Engineer: The target is an XRE family transcriptional regulator from an unclassified Streptomyces.
Target sequence: MQTQRETTAEARALRDTTEQSIAGIARFLQDTFSQRVVAFIAGIEDPKQVGKWCREQNAPRFDSEMRLRTAYQIFKFIESAENLHTARAWMIGMNPQLDDDSPLQAIASERYKEVMTAARAYLQGDL
Starting minibinder: SDEARQKLIDRKFFRYQKAQKELQKLLEEMRKNGGKANEKQWEEVDKLYQEMMKLLEKIIDKIQ

Computed backbone of the complex, before any changes:
């Protein structure tokens, strides 16, 4: 059963993701992972486009934005419940619950419900 | 060829998985120690993470 802190972390991650601009999310993900990885998450081939999003020179299409917002939400959920190092390692690691895809790969494939379920299971497995 | 490209991708995935297992083990040991770690342990966590990121980017480039 999730602790009260873990439930609060999930609610806070959703709130933070909703309130943060897409440019802010892109900057955070670029700094946390890399520009190339953000392009992969977003489903685009040219990483330089990510830089344009970060500088607010244009905006991603809805499908790319949803991928980035989902990645941000999941990262913040794990980070708030654990720490930055665990969150970034979890996001790129191969995950048996995701058919050995990483959470980032699954997000790029728009498997959002599966990734959120995997994140909750990961945090609960500590108990 | 497609076969050669796939074998190169497979070898990078193997190295990626190995680095992941080492990083997971280190993070779990730190958690069991109350989350406490010295500077060298955090440097090793970062080193393993950066190795995984480097391999990930190469894997991404090969599949696109």
């Amino acid at each position: 059963m999730q602790t009260q802190r873990e439930t609060t972390a999930e609610a806070r991650a959703l709130r933070d993701t909703t309130e943060q601009s897409i440019a802010g999310i892109a900057r955070f993900l670029q700094d946390t992972f890399s520009q190339r990885v953000v392009a992969f998450i977003a489903g685009i081939e040219d990483p330089k486009q990510v830089g344009k999003w970060c500088r607010e020179q244009n905006a991603p299409r809805f499908d790319s934005e949803m991928r980035l917002r989902t990645a941000y939400q999941i990262f913040k959920f794990i980070e708030s419940a654990e720490n930055l190092h665990t969150a970034r390692a979890w996001m790129i690691g191969m995950n048996p619950q995701l058919d050995d895809d990483s959470p980032l790969q699954a997000i790029a494939s728009e498997r959002y419900k599966e990734v959120m379920t995997a994140a909750r299971a990961y945090l609960q497995g500590d108990l | 060829s497609d076969e050669a490209r796939q074998k190169l991708i497979d070898r990078k995935f193997f190295r990626y998985q190995k680095a992941q297992k080492e990083l997971q083990k280190l993070l779990e040991e730190m958690r069991k120690n109350g989350g406490k770690a010295n500077e060298k342990q955090w440097e090793e966590v970062d080193k393993l993470y950066q190795e995984m990121m480097k391999l990930l980017e190469k894997i991404i480039d090969k599949i696109q």
All structures and binding outcomes here are computed, not measured.

What does the binder swap W42F do?

Analyst: Predicted binding is essentially unchanged. Either ring, on the binder's second helix, rests against target H85, so tryptophan's extra bulk seems dispensable. The starting sequence remains the working design.

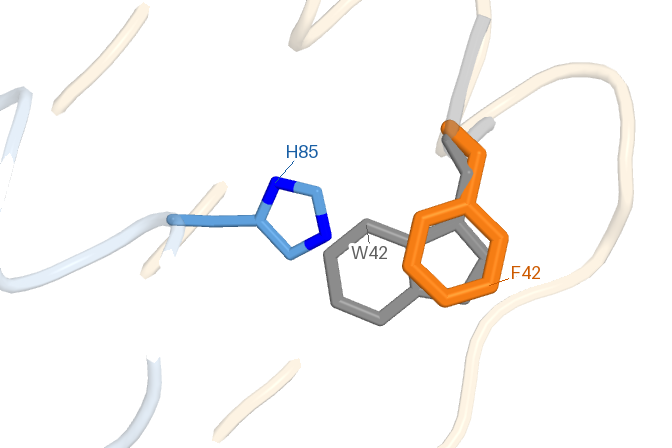
W42F beside target H85, with the old side chain gray, the new one orange and target residues blue. Dashes in these pictures mark polar contacts in a single prediction; the text counts only contacts that most of the models share.

Engineer: What about F13T+L56V?

Analyst: That is a predicted loss. Threonine gives up F13's packing on target M94, while valine, shorter than L56, leaves target V37 and only grazes I92. Both remove hydrophobic contact, so either could be responsible.

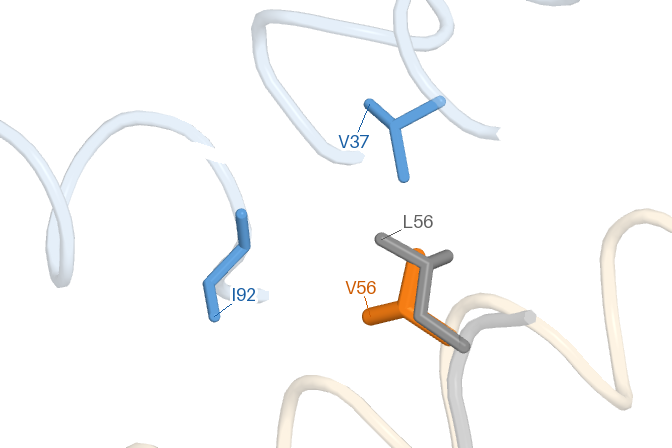
L56V with target V37 and I92.

Engineer: And M52L+E57D, both in the second helix?

Analyst: A large predicted loss, with no reliable placement of the binder. M52 normally lies against target I92, and E57 hydrogen-bonds to target S34 and touches R36. Leucine's branching or aspartate's shorter reach might disrupt this.

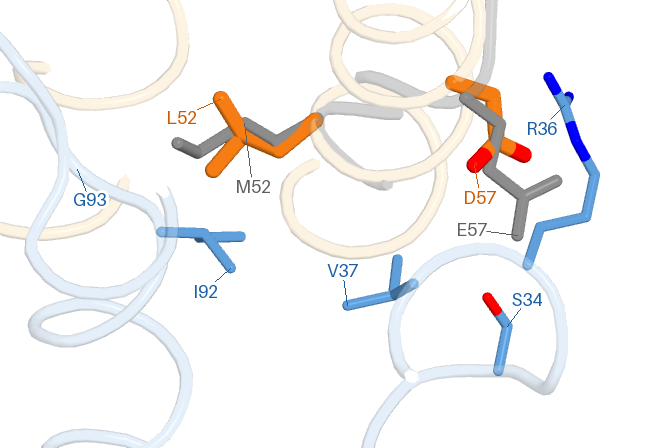
M52L+E57D near target S34, R36, V37 and I92.

Engineer: How does Q17W+D46W fare?

Analyst: It brings a large predicted loss, and the binding mode becomes uncertain. Q17 sits against target M94, and D46 forms a salt bridge with target R88. Tryptophan cannot replace that charge, and either ring might crowd the interface.

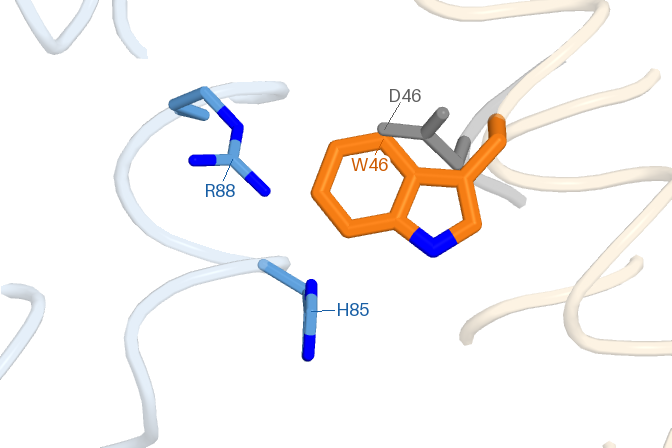
D46W with target H85 and R88.

Engineer: What happens with Y16L+Q20E in the first helix?

Analyst: The predicted loss is large, leaving no trustworthy complex. Y16 hydrogen-bonds to the backbone of target I92, and Q20 to that of M94. Leucine has no hydroxyl and glutamate lacks glutamine's amide donor, which may cost those bonds.

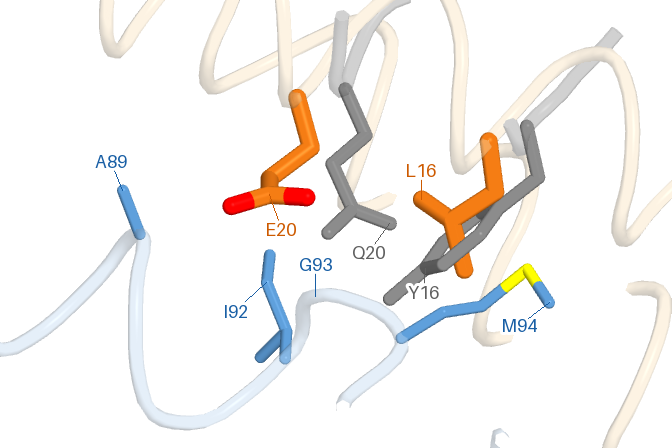
Y16L+Q20E near target I92, G93 and M94.

Engineer: What does R31V+W42I give?

Analyst: A predicted gain, and it becomes the working design. The binder shifts: position 31 trades a salt bridge with target E82 for packing on Y122 and L127, while I42 keeps the contact with target H85. Binder F13 and Y16 lose contacts, but Q20 gains backbone bonds at target I92 and M94, and K21 reaches M94. The new hydrophobic contact may help, though neither swap is isolated.

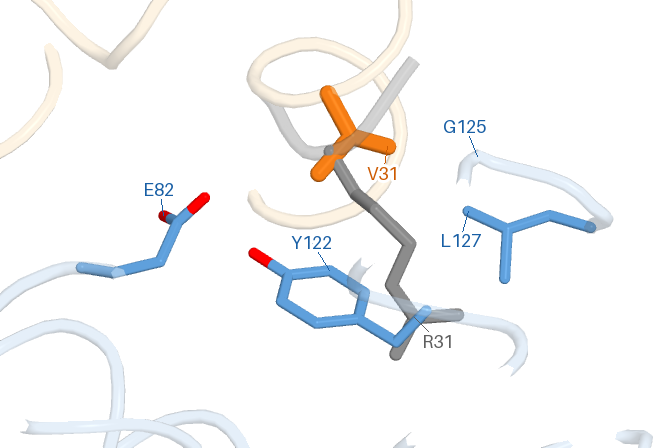
R31V with target E82, Y122 and L127, the old binder laid onto the new pose.

Engineer: From there, what about E28Y+V31Y?

Analyst: This candidate suffers a large predicted loss and finds no convincing pose. E28 leans on target L127, and V31 on Y122 and L127. Paired tyrosines may be too bulky for that patch.

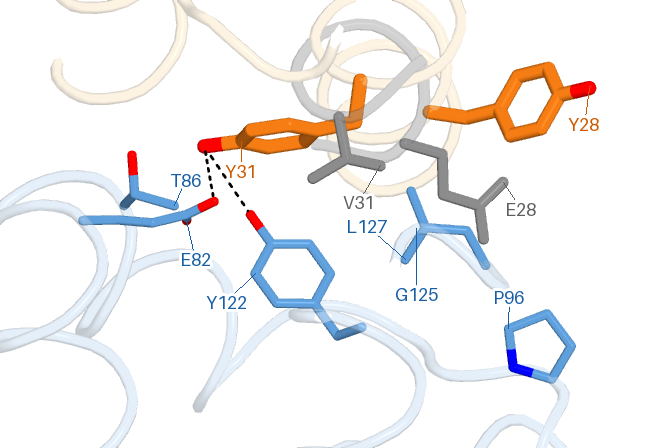
E28Y+V31Y near target P96, Y122 and L127.

Engineer: And K21S+Q50E?

Analyst: Another large predicted loss, without a dependable pose. Serine probably cannot match K21's reach to target M94. Q50 only brushes target R88, where a negative charge would look welcome, so that contact offers no explanation.

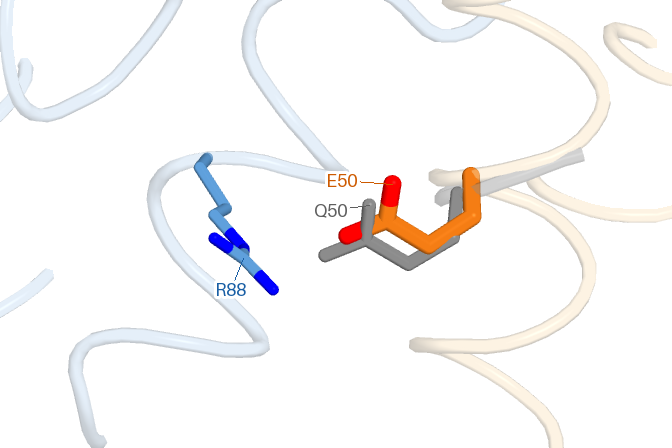
Q50E beside target R88.

Engineer: What does E57N do alone?

Analyst: It gives a predicted loss. The salt bridge from E57 to target R36 fades to a faint touch, and binder D61 loses its bridge to R36 too. A long, acidic side chain seems to suit this arginine.

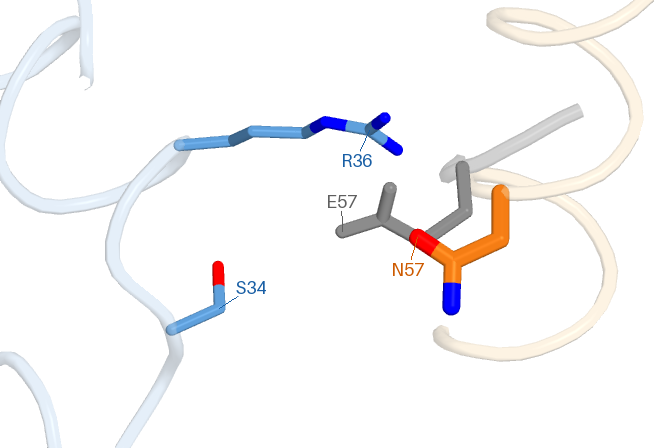
E57N with target S34 and R36.

Engineer: How about Q17V+L23V?

Analyst: The pair produces a large predicted loss, with the binder's position unresolved. Q17 contacts target M94, and L23 nestles against target A89 and I92. Valine is shorter and less suited to helices, which could matter at either site.

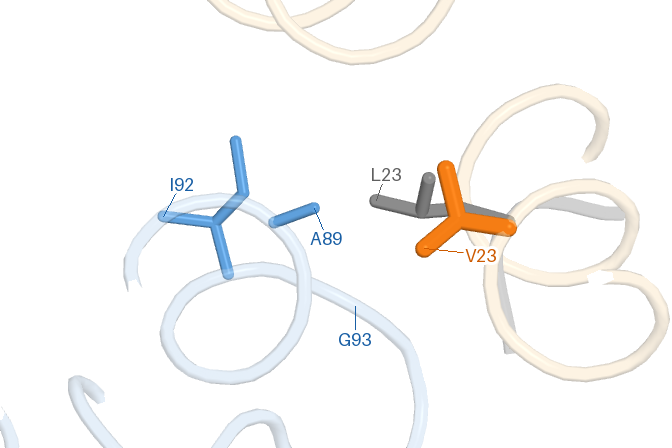
L23V near target A89, I92 and G93.

Engineer: What comes of E57Y+D61F?

Analyst: A large predicted loss, and no credible docking. Both original acids form salt bridges with target R36. Aromatic rings can stack on arginine, but this pair apparently cannot stand in for the charges.

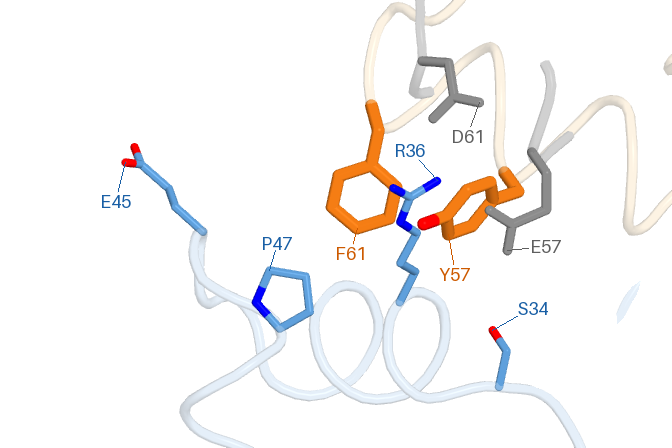
E57Y+D61F near target S34, R36 and P47, the variant laid onto the earlier design's pose.

Engineer: And L27M+D46A?

Analyst: Here too the predicted loss is large, and the pose is uncertain. L27 fits against target A89, W90 and Y122, while D46 hydrogen-bonds to target H85 and pairs with R88. Alanine can make neither bond, and methionine may fit less snugly; their shares are unknown.

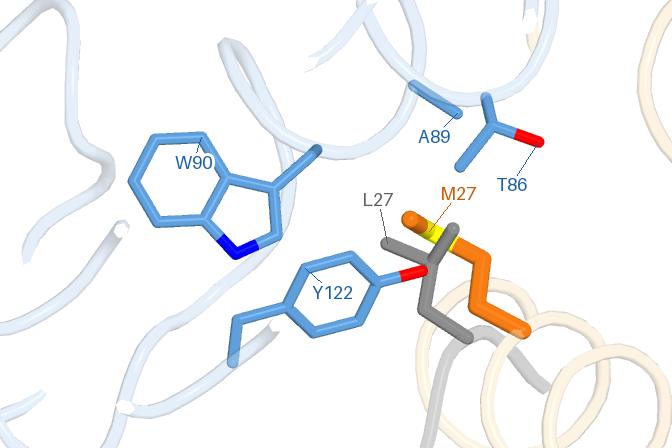
L27M among target T86, A89, W90 and Y122.

Engineer: What about M53L by itself?

Analyst: It causes a large predicted loss. M53 lightly touches target F33, S34, V37 and I92, whereas leucine settles onto I92. Some contacts appear elsewhere, but binder Q20 loses its backbone bond to target M94, and L23 and Q24 lose packing. That mixed exchange does not explain the size of the drop.

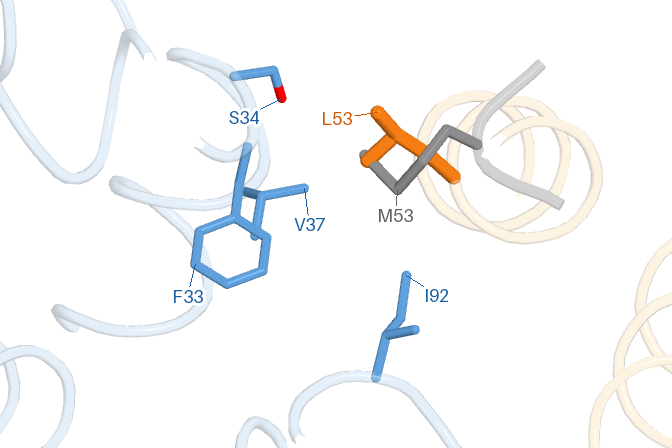
M53L with target F33, S34, V37 and I92.

Engineer: And I60L?

Analyst: A predicted gain, so it joins the working design. Both side chains lie against target R36, leaving no contact change to account for it. Leucine's stronger helix preference may help near the end of the second helix.

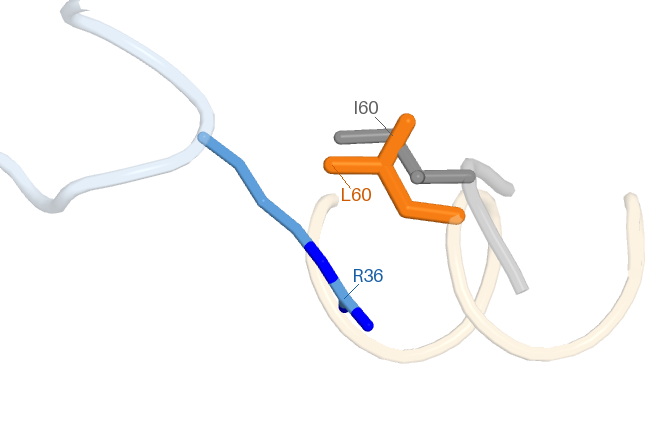
I60L beside target R36.

Engineer: What does V31I+D61E do?

Analyst: It yields a predicted gain and is carried forward. Position 31 keeps target Y122 and exchanges G125 for L123, perhaps filling that hydrophobic patch better. E61 packs on target R36 without D61's salt bridge. Meanwhile binder L56 reaches target V37, L60 reaches F40, and Q64 hydrogen-bonds to R36's backbone. The swaps cannot be credited separately.

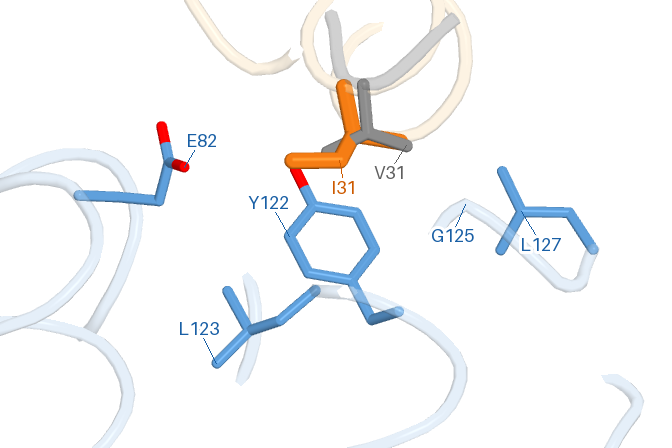
V31I near target Y122, L123 and G125.

Engineer: How does M53L fare in this working design?

Analyst: Again there is a large predicted loss. M53 now packs on target F33, but leucine only skims F33 and V37. Binder M30 also leaves target T86, although Q20 picks up G93. Both results suggest that methionine's flexible, unbranched chain fits better here.

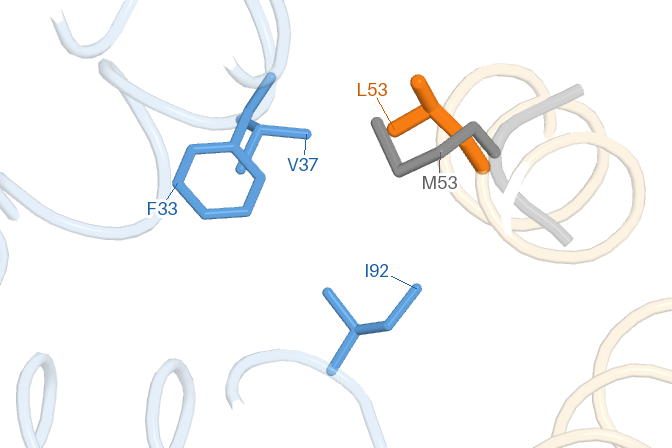
M53L with target F33, V37 and I92.

Engineer: What about K21F+I31H?

Analyst: That candidate shows a large predicted loss. F21 still touches target M94, and H31 hydrogen-bonds to target Y122 while trading L123 for L127. However, binder L27 loses both packing and a backbone hydrogen bond with Y122, and Q17 leaves M94. The new bonds apparently do not compensate.

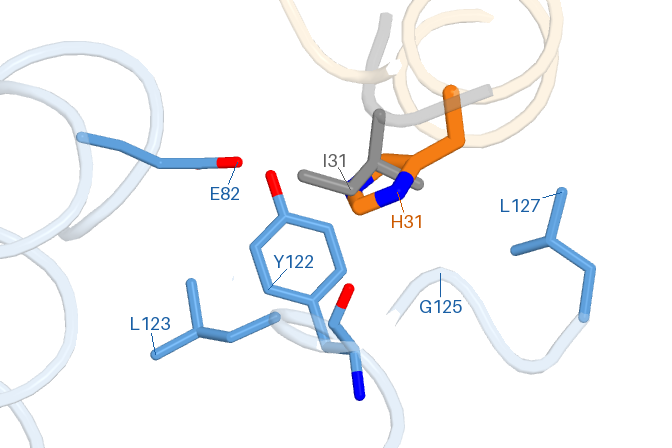
I31H near target Y122, L123 and L127.

Engineer: And K21T+E28Y?

Analyst: The result is a predicted loss. Tyrosine keeps E28's contact with target L127, but threonine scarcely reaches target M94. Binder Q17 also loses M94 and M30 loses target T86, while Q20 gains G93. Thinner packing around M94 may contribute, though neither swap is isolated.

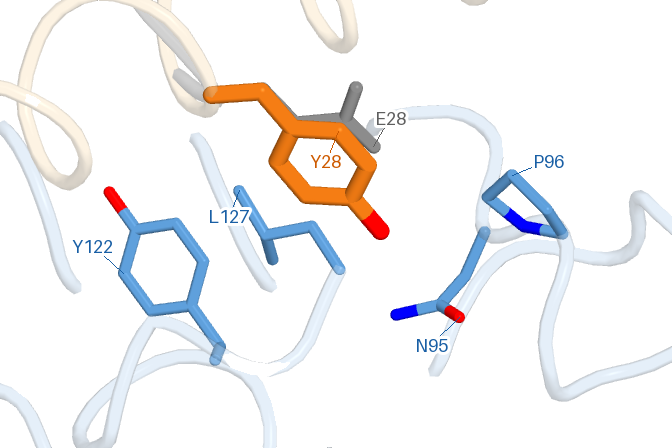
E28Y near target P96, Y122 and L127.

Engineer: Which design comes out best overall?

Analyst: The one carrying R31I+W42I+I60L+D61E, a large predicted gain over the start, with a confidently modelled interface.
Its sequence: SDEARQKLIDRKFFRYQKAQKELQKLLEEMIKNGGKANEKQIEEVDKLYQEMMKLLEKILEKIQ

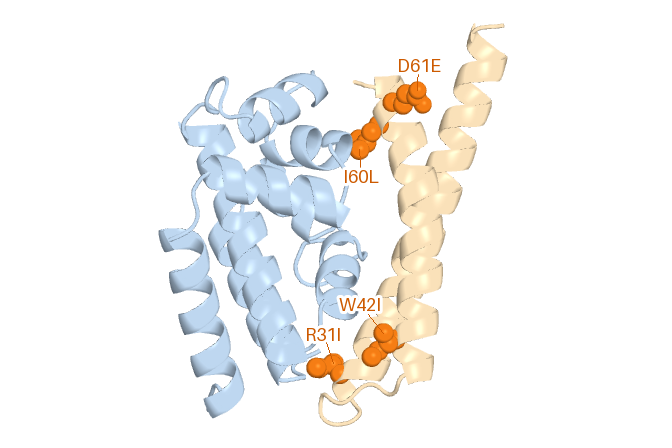
The final complex, with the target pale blue, the binder pale orange and side chains that differ from the start as orange spheres.

Engineer: What does this target want from a binder?

Analyst: The predictions favor hydrophobic packing supported by well-placed polar groups. On the binder's first helix, that means L23 against target A89 and I92, L27 against W90 and Y122, and an aliphatic side chain such as I31 against Y122 and L123. Long polar residues, binder Q17, Q20, K21 and Q24, surround target M94, with Q20 bonding to the backbone.

On the second helix, they favor acids at 46, for target H85 and R88, and at 57, for S34 and R36. Binder Y49 and M52 cover target I92, M53 meets F33, and L56 and L60 meet V37. Position 42 accommodates several hydrophobic shapes.

The clearest swaps to avoid are M53L and E57N, each a predicted loss alone. Paired swaps also caution, less certainly, against shortening packing residues, removing the acid at 46, or placing rings at 31.